# Antibody changes at an arginine-bearing strand of a FeoA domain

The most distinctive residue of this site was an arginine on a strand, beside another arginine and just ahead of a loop carrying leucine, aspartate and methionine. It belonged to a FeoA domain protein from Chloracidobacterium, and the binder was an antibody Fv. Every structure and every effect on binding described here was predicted by computer, not measured.

Target: MKRWLAALRPSSATSATPQTLADVPAGERVRVRRLLDMDGAETLRERGLCETSEVRVIADGDPLVCSVLGVRMTLNRHTAQGILVERLP

Starting Fv: VH: QVQLVETGGGLVQPGGSLRLSCEASEITSGKHIMTWVRQAPGKGLEWVSLIFSPIFKYLSDSLKGRFTVSRDNSKNTMNLEMNSLRAGDTAVYYCARDQYSSPSGLAVWGQGTTVTVSS VL: AIQLTQSPSSLSASVGDRVTITCQATHDNGNLGNWYQQKPGKAPKLLIYDASKLQTGVPSRFSGSGFGTTFTFTISSLQPEDIATYFCHQAYGDLEIFGPGTKVEIK

This is the structural model for those sequences.
């Protein structure tokens, strides 16, 4: 487990801090900062994808697959572009 | 640090139109939430609109249909188009911006521009 | 409808007093509550963000707490320069909601 973060980080992973869920690489965790109004926003909140939620991106394609509290969700990329995030420490 | 400057305020008659602009002193990533907030004389703060992107832009319910918010792609500006102005629109109009590393607070505010709707 | 209330609407206190303002929201938005100070003729100034985080350059006598629908703002020792109106604020979805404000005066 030693130094794996430094050694395993691909050079392309030096890109800017993600601002939306659509920008988060697979395998990374983020916290939902804000869920802008869009079709299905209330349904996402009901399923646990809401402000302050910790989310892991599983697949960063289209659709985007993520996990919230161990529950998998599939999002189209337009929806993911309306979910503002911050990096976790 | 980034500064915001509002322009375009003035005296206008009821039914008139005005365009407010908010210019940032520094180029940002273009991924900040920019917000218009107004304050009528002696009153509290009232949200007007926000813009995150061309797709994600919103106005308060009471102002939909009269106001629109946009960004100018050639400049670091946010604009508020105000139409069918009424006496109740008389206020100081502030632009504000979030803080990239901070999820919710409006960390940067302009000085405001005054709109007076009077005959 | 999403609303914020603030209590009290105004207060008068002595220099050195502890001042507490409470904000109640109709919707739970976690820790996304914020506090602003506004002096007459000036733009609002962010003091506290995300319920409890102190904005850069803000004196440590200002603090906040809360989660969900109740947020508390405290001035631990009121100073003469703290005469202002204080607003709570919640960002929820596409909305920015402000409380009605609390006017703080020195007696």
């Amino acid at each position: 487990m030693k130094r794996w973060l430094a050694a395993l980080r691909p050079s392309s992973a030096t890109s800017a801090t993600p601002q939306t869920l659509a920008d988060v690489p697979a395998g990374e965790r983020v916290r939902v900062r804000r869920l802008l109004d869009m079709d299905g926003a209330e349904t996402l909140r009901e399923r646990g994808l809401c402000e302050t939620s910790e989310v892991r991106v599983i697949a960063d394609g289209d659709p985007l697959v993520c996990s919230v509290l161990g529950v998998r969700m599939t999002l189209n990329r337009h929806t993911a572009q309306g979910i503002l995030v911050e990096r976790l420490p | 640090q980034v500064q915001l400057v509002e322009t375009g305020g003035g005296l206008v008659q009821p039914g008139g139109s005005l365009r407010l602009s908010c210019e940032a002193s520094e180029i940002t990533s273009g991924k900040h939430i920019m917000t218009w907030v107004r304050q009528a004389p002696g009153k509290g703060l009232e949200w007007v609109s926000l813009i995150f992107s061309p797709i994600f832009k919103y106005l308060s319910d009471s102002l939909k249909g009269r106001f629109t918010v946009s960004r100018d792609n050639s400049k670091n500006t946010m604009n508020l188009e105000m139409n069918s102005l009424r006496a109740g629109d008389t206020a100081v109009y502030y632009c504000a911006r979030d803080q990239y590393s901070s999820p919710s607070g409006l960390a940067v505010w302009g000085q405001g521009t005054t709109v007076t709707v009077s005959s | 409808a999403i609303q914020l209330t603030q209590s009290p609407s105004s207060l008068s206190a002595s220099v050195g007093d502890r001042v507490t303002i409470t904000c109640q929201a109709t919707h739970d938005n976690g820790n996304l509550g914020n506090w602003y100070q506004q002096k007459p003729g000036k733009a609002p100034k962010l003091l506290i963000y995300d319920a409890s985080k102190l904005q850069t350059g803000v004196p440590s006598r200002f603090s906040g707490s809360g989660f969900g629908t109740t947020f508390t703002f405290t001035i631990s020792s009121l100073q003469p320069e703290d005469i202002a109106t204080y607003f709570c604020h919640q960002a929820y979805g596409d909305l920015e909601i402000f409380g009605p404000g609390t006017k703080v005066e020195i007696k």

Numbering is sequential along each chain. Antibody residues are marked heavy or light, and unmarked residues are the target's. Each step was made on the best design so far, called the reference.

At the start, that arginine, Arg34, formed a salt bridge with light Glu96 and hydrogen bonds with the backbone of light Gly93 and Leu95. Arg33 paired with heavy Asp98, while heavy Phe52, Phe56 and Tyr58 gathered around Leu36.

## Heavy Leu50 to Trp

Changing heavy Leu50 to Trp was predicted to weaken binding greatly. The CDR-H2 leucine had only grazed Arg34, and the variant had no reliable pose. An indole may have been too bulky there.

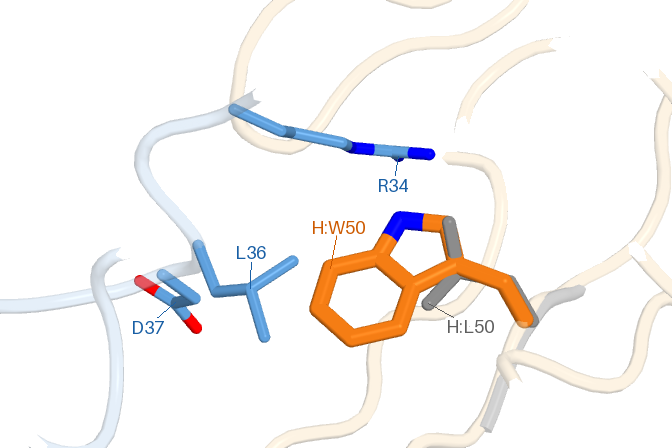
Heavy Leu50 to Trp near Arg34, Leu36 and Asp37, with the old side chain gray, the new one orange and target residues blue. Dashes in these pictures mark polar contacts in a single prediction; a bond that most other predictions lack is treated as absent in the text.

## Heavy Ile33 to Leu, heavy Tyr100 to Asn, light Gly93 to Glu

Heavy Ile33 to Leu, heavy Tyr100 to Asn and light Gly93 to Glu together came out far behind in the prediction. Heavy Ile33 had rested on Arg34 and Leu84, heavy Tyr100 on Gln19, and the glycine's backbone had bonded to Arg34. With no trustworthy pose, the loss could not be traced.

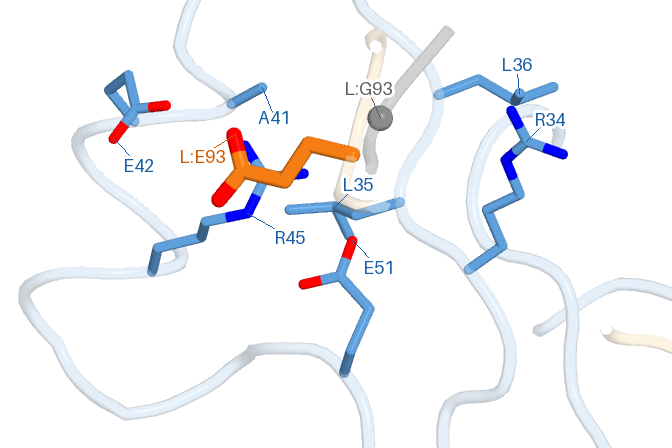
Light Gly93 to Glu, overlaid on the reference pose near Arg34, Glu42 and Arg45.

## Heavy Ile33 to Val, Leu50 to Met, Phe56 to Gln

A variant with heavy Ile33 to Val, Leu50 to Met and Phe56 to Gln underperformed badly in silico. Its placement was uncertain. Heavy Phe56 had covered Leu36, Gln81 and Gly82, so losing that ring to a flexible amide was one possible cause.

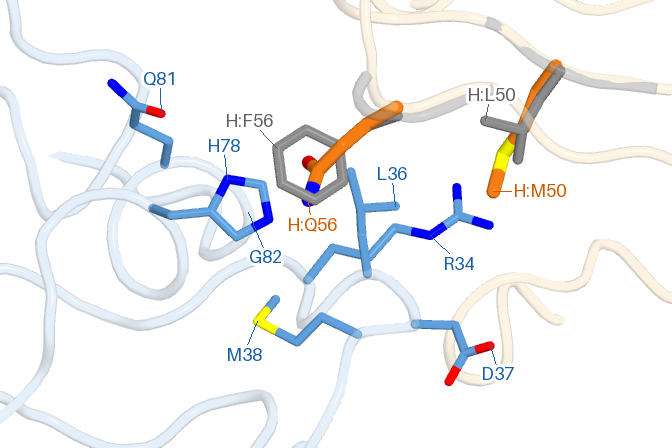
Heavy Phe56 to Gln and Leu50 to Met, overlaid on the reference pose near Arg34, Leu36 and Gln81.

## Light Asn31 to Ile, Leu32 to Tyr, Gly93 to Glu

With light Asn31 to Ile, Leu32 to Tyr and Gly93 to Glu, the Fv was predicted to bind much more weakly. The original CDR-L1 residues had brushed Thr52 and leaned on Glu51, respectively, but no dependable pose emerged for the variant. Glutamate at light 93, near Glu42, was again a suspect, though never tested alone.

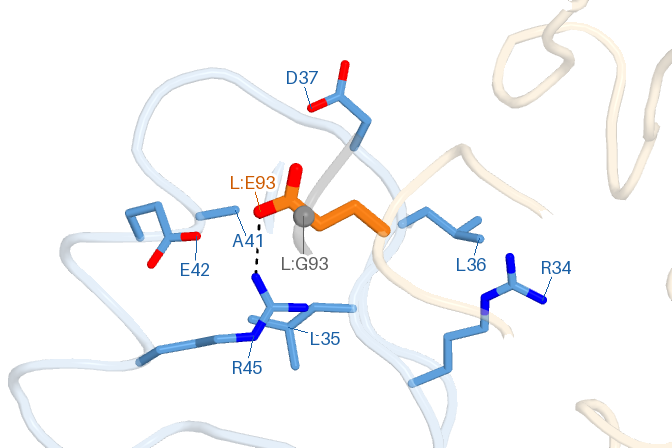
Light Gly93 to Glu near Arg34, Glu42 and Arg45.

## Heavy Lys31 to Asn

Heavy Lys31 to Asn came out ahead in the prediction and became the reference. The CDR-H1 lysine had scarcely reached Gln19, whereas the asparagine hydrogen-bonded to it through its backbone. Heavy Pro103 also gained a backbone bond to Arg34 and packing on Leu84, and light Leu32 met Arg33. The benefit may have come from this wider settling of the loops.

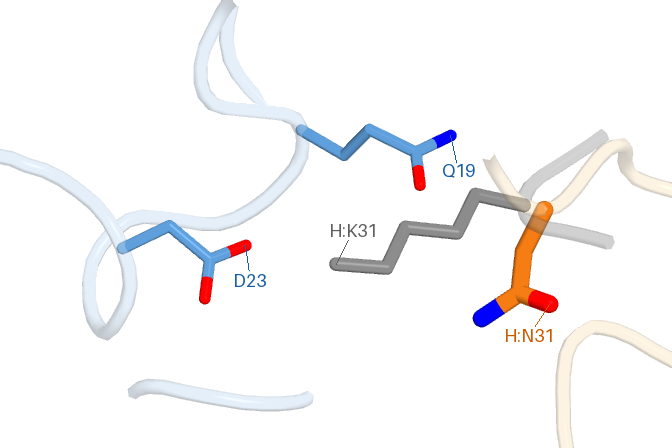
Heavy Lys31 to Asn beside Gln19 and Asp23.

## Heavy Asn31 to Lys, Tyr100 to Arg, Ser102 to Asp

Combining heavy Asn31 to Lys, Tyr100 to Arg and Ser102 to Asp left the prediction about level, and the reference stood. The restored lysine kept the backbone bond to Gln19, so that bond did not require asparagine. The new aspartate paired with Arg33, while the arginine lost most of the tyrosine's contact with Gln19. Gains and losses may have cancelled.

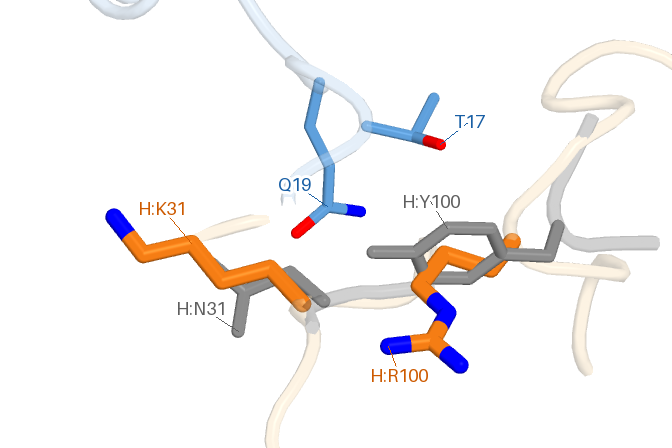
Heavy Asn31 to Lys and Tyr100 to Arg near Thr17 and Gln19.

## Heavy Tyr100 to Gly, light Ala91 to Ser, light Asp94 to Ser

Heavy Tyr100 to Gly, light Ala91 to Ser and light Asp94 to Ser jointly outperformed the reference in silico and were carried forward. The glycine gave up Gln19, heavy Ile33 loosened from Arg34, and light 91 still only skimmed Arg34. Light Ser94 exchanged packing on Met38 for a backbone-to-backbone bond with Leu36. That bond, and removing a negative charge that had started near Asp37, plausibly helped, though no change was isolated.

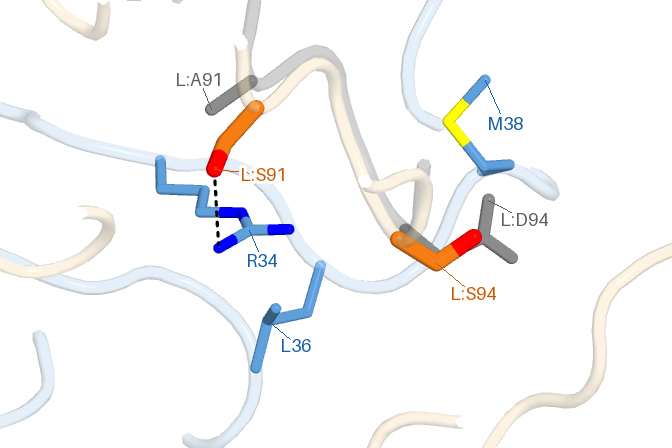
Light Asp94 to Ser and Ala91 to Ser with Arg34, Leu36 and Met38.

## Heavy Leu50 to Met, light Gly93 to Lys, light Ser94 to Thr

Weaker binding was predicted for heavy Leu50 to Met with light Gly93 to Lys and Ser94 to Thr. The lysine paired with Glu42 but also approached the like charge of Arg45, and the methionine hardly met Leu36. As the pose moved, the threonine packed on Leu36 and Met38 without the serine's backbone bond, and light Leu95 lost its bond to Arg34. Those backbone bonds may have mattered more than the new salt bridge.

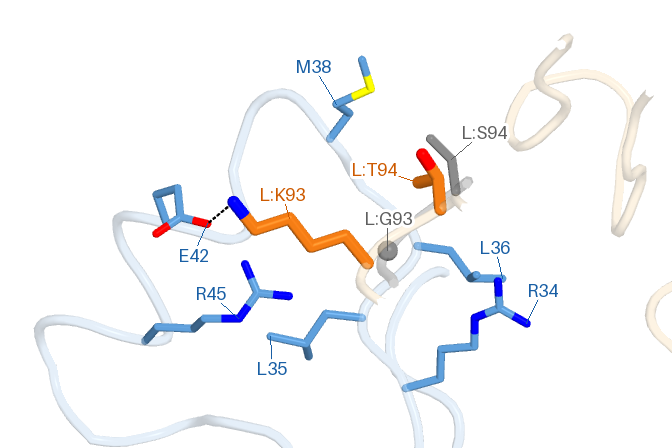
Light Gly93 to Lys and Ser94 to Thr among Arg34, Leu36, Glu42 and Arg45.

## Heavy Ile33 to Val, heavy Phe56 to His, light Leu95 to Arg

Heavy Ile33 to Val, heavy Phe56 to His and light Leu95 to Arg finished roughly even with the reference in silico and were not kept. Valine lay as loosely on Arg34 and Leu84 as isoleucine had. Histidine retained Leu36 and Gly82 but traded His78 and Gln81 for Met38. The arginine kept its backbone bond to Arg34 and paired with Asp37, perhaps offsetting a cost elsewhere.

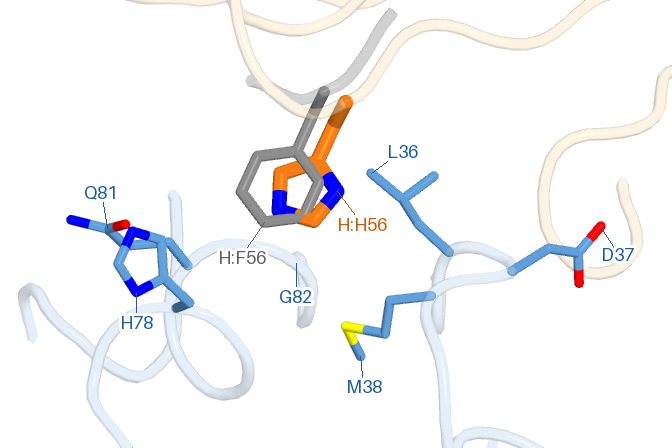
Heavy Phe56 to His near Leu36, Met38, His78 and Gly82.

## Heavy Thr28 to Leu, heavy His32 to Tyr, light Leu32 to Trp

The Fv with heavy Thr28 to Leu, heavy His32 to Tyr and light Leu32 to Trp was predicted to bind more tightly and became the reference. Neither heavy position held a lasting target contact before or after. Light Leu32 had lain on Arg33 and Arg34, whereas the tryptophan spanned Arg33 and Thr52. The pose adjusted, with heavy Ser102 bonding to Arg33 through its backbone as heavy Pro103 lost its hold on both arginines. A broad indole suits an arginine side chain, making it the likeliest contributor, although indirect CDR-H1 effects remained possible.

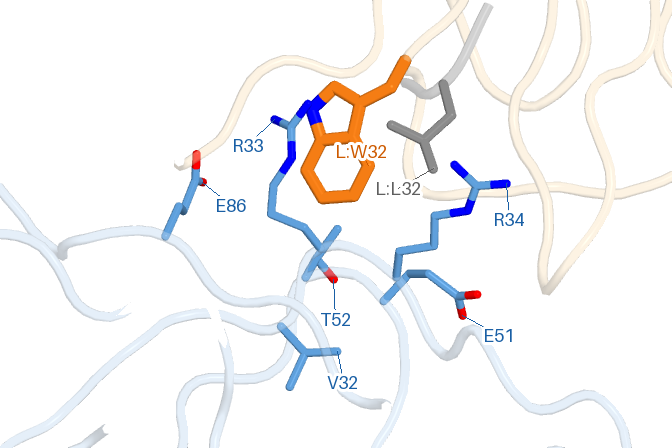
Light Leu32 to Trp beside Arg33, Arg34 and Thr52.

## Heavy Phe52 to Ala

On its own, heavy Phe52 to Ala fell far behind in the prediction. The ring had bridged Thr20, Leu36 and Leu84, while alanine just reached Leu36. The Fv moved and lost the backbone bonds from heavy Ser102 and light Ser94. The ring had apparently anchored it on this largely hydrophobic patch.

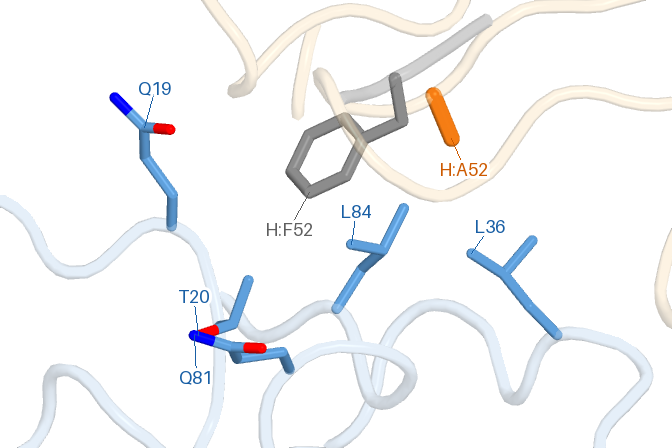
Heavy Phe52 to Ala with Thr20, Leu36 and Leu84.

## Light Leu95 to Arg

Light Leu95 to Arg, now alone, underperformed in silico. Its backbone bond to Arg34 survived, but the earlier salt bridge to Asp37 did not appear. In the altered pose, heavy Ser102 and light Trp32 let go of Arg33, and light Tyr92 left Met38. Without an acidic partner, the charge seemingly offered nothing in return.

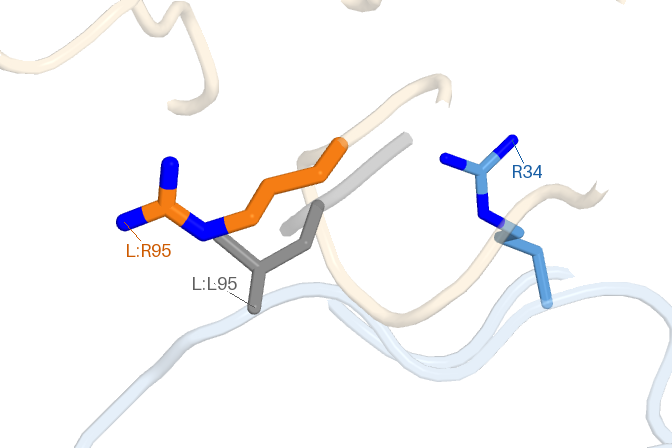
Light Leu95 to Arg beside Arg34.

## Heavy Tyr58 to Gln, light Asp50 to Tyr, light Tyr92 to Ile

Much weaker binding was predicted after heavy Tyr58 to Gln, light Asp50 to Tyr and light Tyr92 to Ile. The glutamine kept Leu36 and bonded to the Asp37 backbone. Light 50 lost its salt bridge to Arg33, although heavy Asp98 took one up as the Fv shifted. Light 92 exchanged Met38 packing and an Arg45 hydrogen bond for contact with Glu51. The light-chain losses seemed the likelier cause.

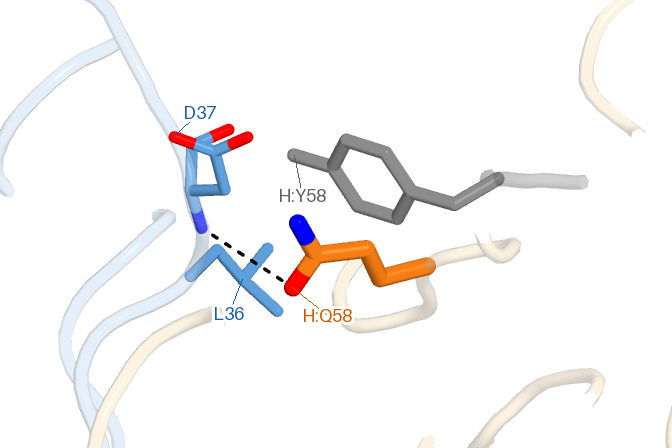
Heavy Tyr58 to Gln with Leu36 and Asp37.

## Heavy Leu50 to Val, heavy Phe56 to Ile, light Leu95 to Tyr

Heavy Leu50 to Val, heavy Phe56 to Ile and light Leu95 to Tyr came out far behind in the prediction. The tyrosine kept the backbone bond to Arg34 and added Met38, but the valine fell out of contact and the pose drifted. Isoleucine made only glancing contacts where the ring had covered His78, Gln81 and Gly82, suggesting that this helical surface preferred a flat side chain.

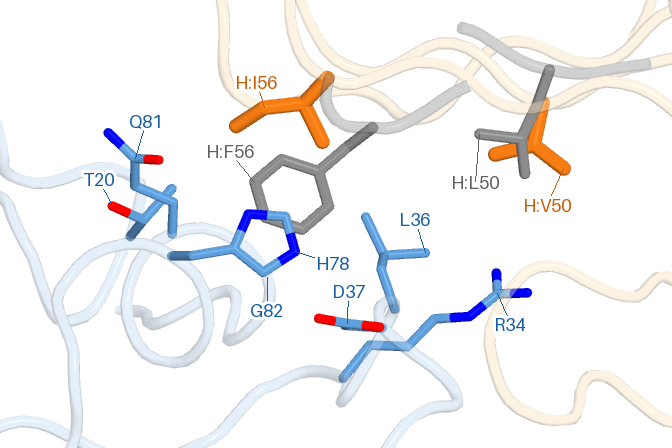
Heavy Phe56 to Ile and Leu50 to Val near Arg34, Leu36, His78 and Gln81.

## Heavy Leu50 to Ile, heavy Tyr58 to Asn, light Glu96 to Phe

Together, heavy Leu50 to Ile, heavy Tyr58 to Asn and light Glu96 to Phe underperformed severely in silico. No credible pose remained. Phenylalanine could not replace the salt bridge to Arg34, and heavy 58 lost the ring that had lain on Leu36. Either could have contributed.

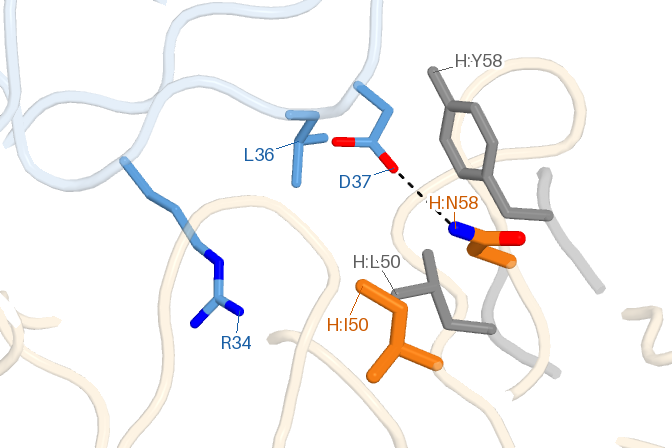
Heavy Tyr58 to Asn and Leu50 to Ile near Arg34, Leu36 and Asp37.

## Heavy Ile33 to Leu, heavy Tyr58 to Leu, light Ser94 to Tyr

The variant with heavy Ile33 to Leu, heavy Tyr58 to Leu and light Ser94 to Tyr was predicted to bind far more weakly. It could not be placed with confidence. All these positions had bordered Leu36, and a tyrosine may have crowded the close backbone approach at light 94.

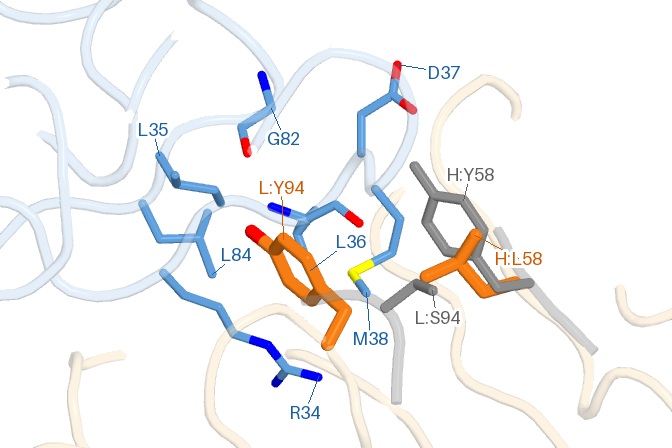
Light Ser94 to Tyr and heavy Tyr58 to Leu, overlaid on the reference pose around Leu36 and Met38.

## Heavy Ile33 to Ser

Heavy Ile33 to Ser dropped far behind in the prediction. The isoleucine had only brushed Arg34, Leu36 and Leu84, so its direct contacts hardly explained this. Serine merely grazed Gln19, the Fv slid, and light Ser94 lost its bond to Leu36. Since valine had been tolerated in one combination, a branched hydrophobic side chain may have supported the neighboring loops.

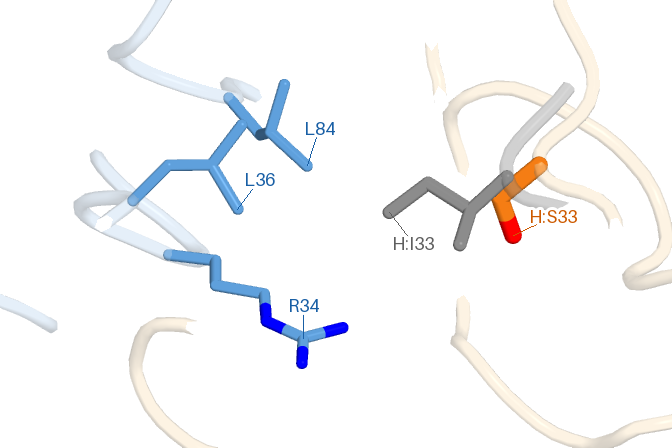
Heavy Ile33 to Ser near Arg34, Leu36 and Leu84.

## Heavy Tyr32 to Phe, heavy Leu50 to Phe, light Ser91 to Tyr

Heavy Tyr32 to Phe, heavy Leu50 to Phe and light Ser91 to Tyr underperformed the reference in silico. Heavy Phe32 skimmed Gln19, heavy Phe50 packed on Arg34 and Leu36, and light Tyr91 stayed on Arg34 while bonding to Arg33. Yet heavy Ser102 and light Ser94 lost their backbone bonds, perhaps displaced by the added bulk.

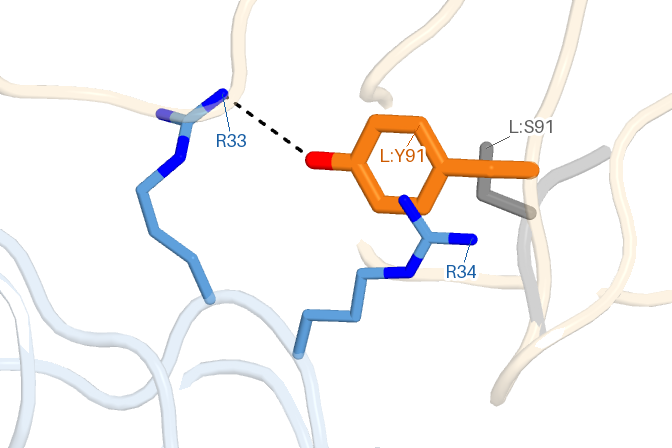
Light Ser91 to Tyr with Arg33 and Arg34.

## What the target asked of a binder

The best design carried heavy Leu28, Asn31, Tyr32 and Gly100 with light Trp32, Ser91 and Ser94. It came out far ahead of the start in the prediction, with a confidently modelled interface.

Final Fv: VH: QVQLVETGGGLVQPGGSLRLSCEASEILSGNYIMTWVRQAPGKGLEWVSLIFSPIFKYLSDSLKGRFTVSRDNSKNTMNLEMNSLRAGDTAVYYCARDQGSSPSGLAVWGQGTTVTVSS VL: AIQLTQSPSSLSASVGDRVTITCQATHDNGNWGNWYQQKPGKAPKLLIYDASKLQTGVPSRFSGSGFGTTFTFTISSLQPEDIATYFCHQSYGSLEIFGPGTKVEIK

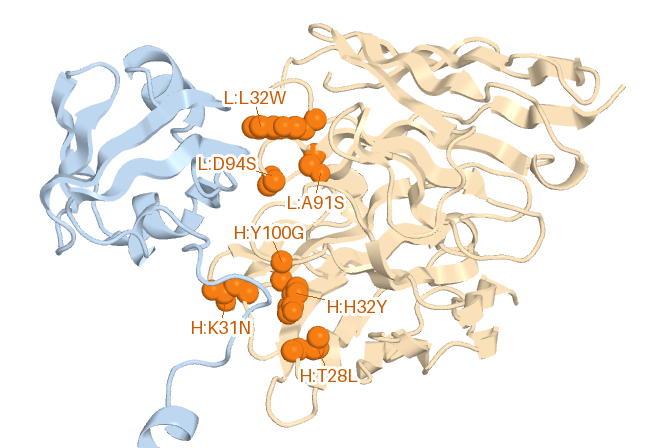
The final complex, with the target pale blue, the Fv pale orange and changed side chains as orange spheres.

The predictions favored holding Arg34 with an acid at light 96 and the backbone of light 93 and 95, with glycine at light 93. Small serines suited light 91 and 94, the latter pairing with the Leu36 backbone. Arg33 was best met by light Trp32, light Asp50 and the heavy Ser102 backbone, and Gln19 by heavy Asn31.

They also favored aromatic rings at heavy 52 over Thr20, Leu36 and Leu84, at heavy 56 against the helix, at heavy 58 on Leu36, and at light 92 by Met38 and Arg45. Many of these preferences rested on combined changes. The clearest things to avoid were alanine at heavy 52, serine for the hydrophobic heavy Ile33, tryptophan for heavy Leu50 and an unpaired arginine at light 95. More broadly, the predictions disfavored extra side-chain contacts that came at the expense of backbone hydrogen bonds along Arg33 to Leu36.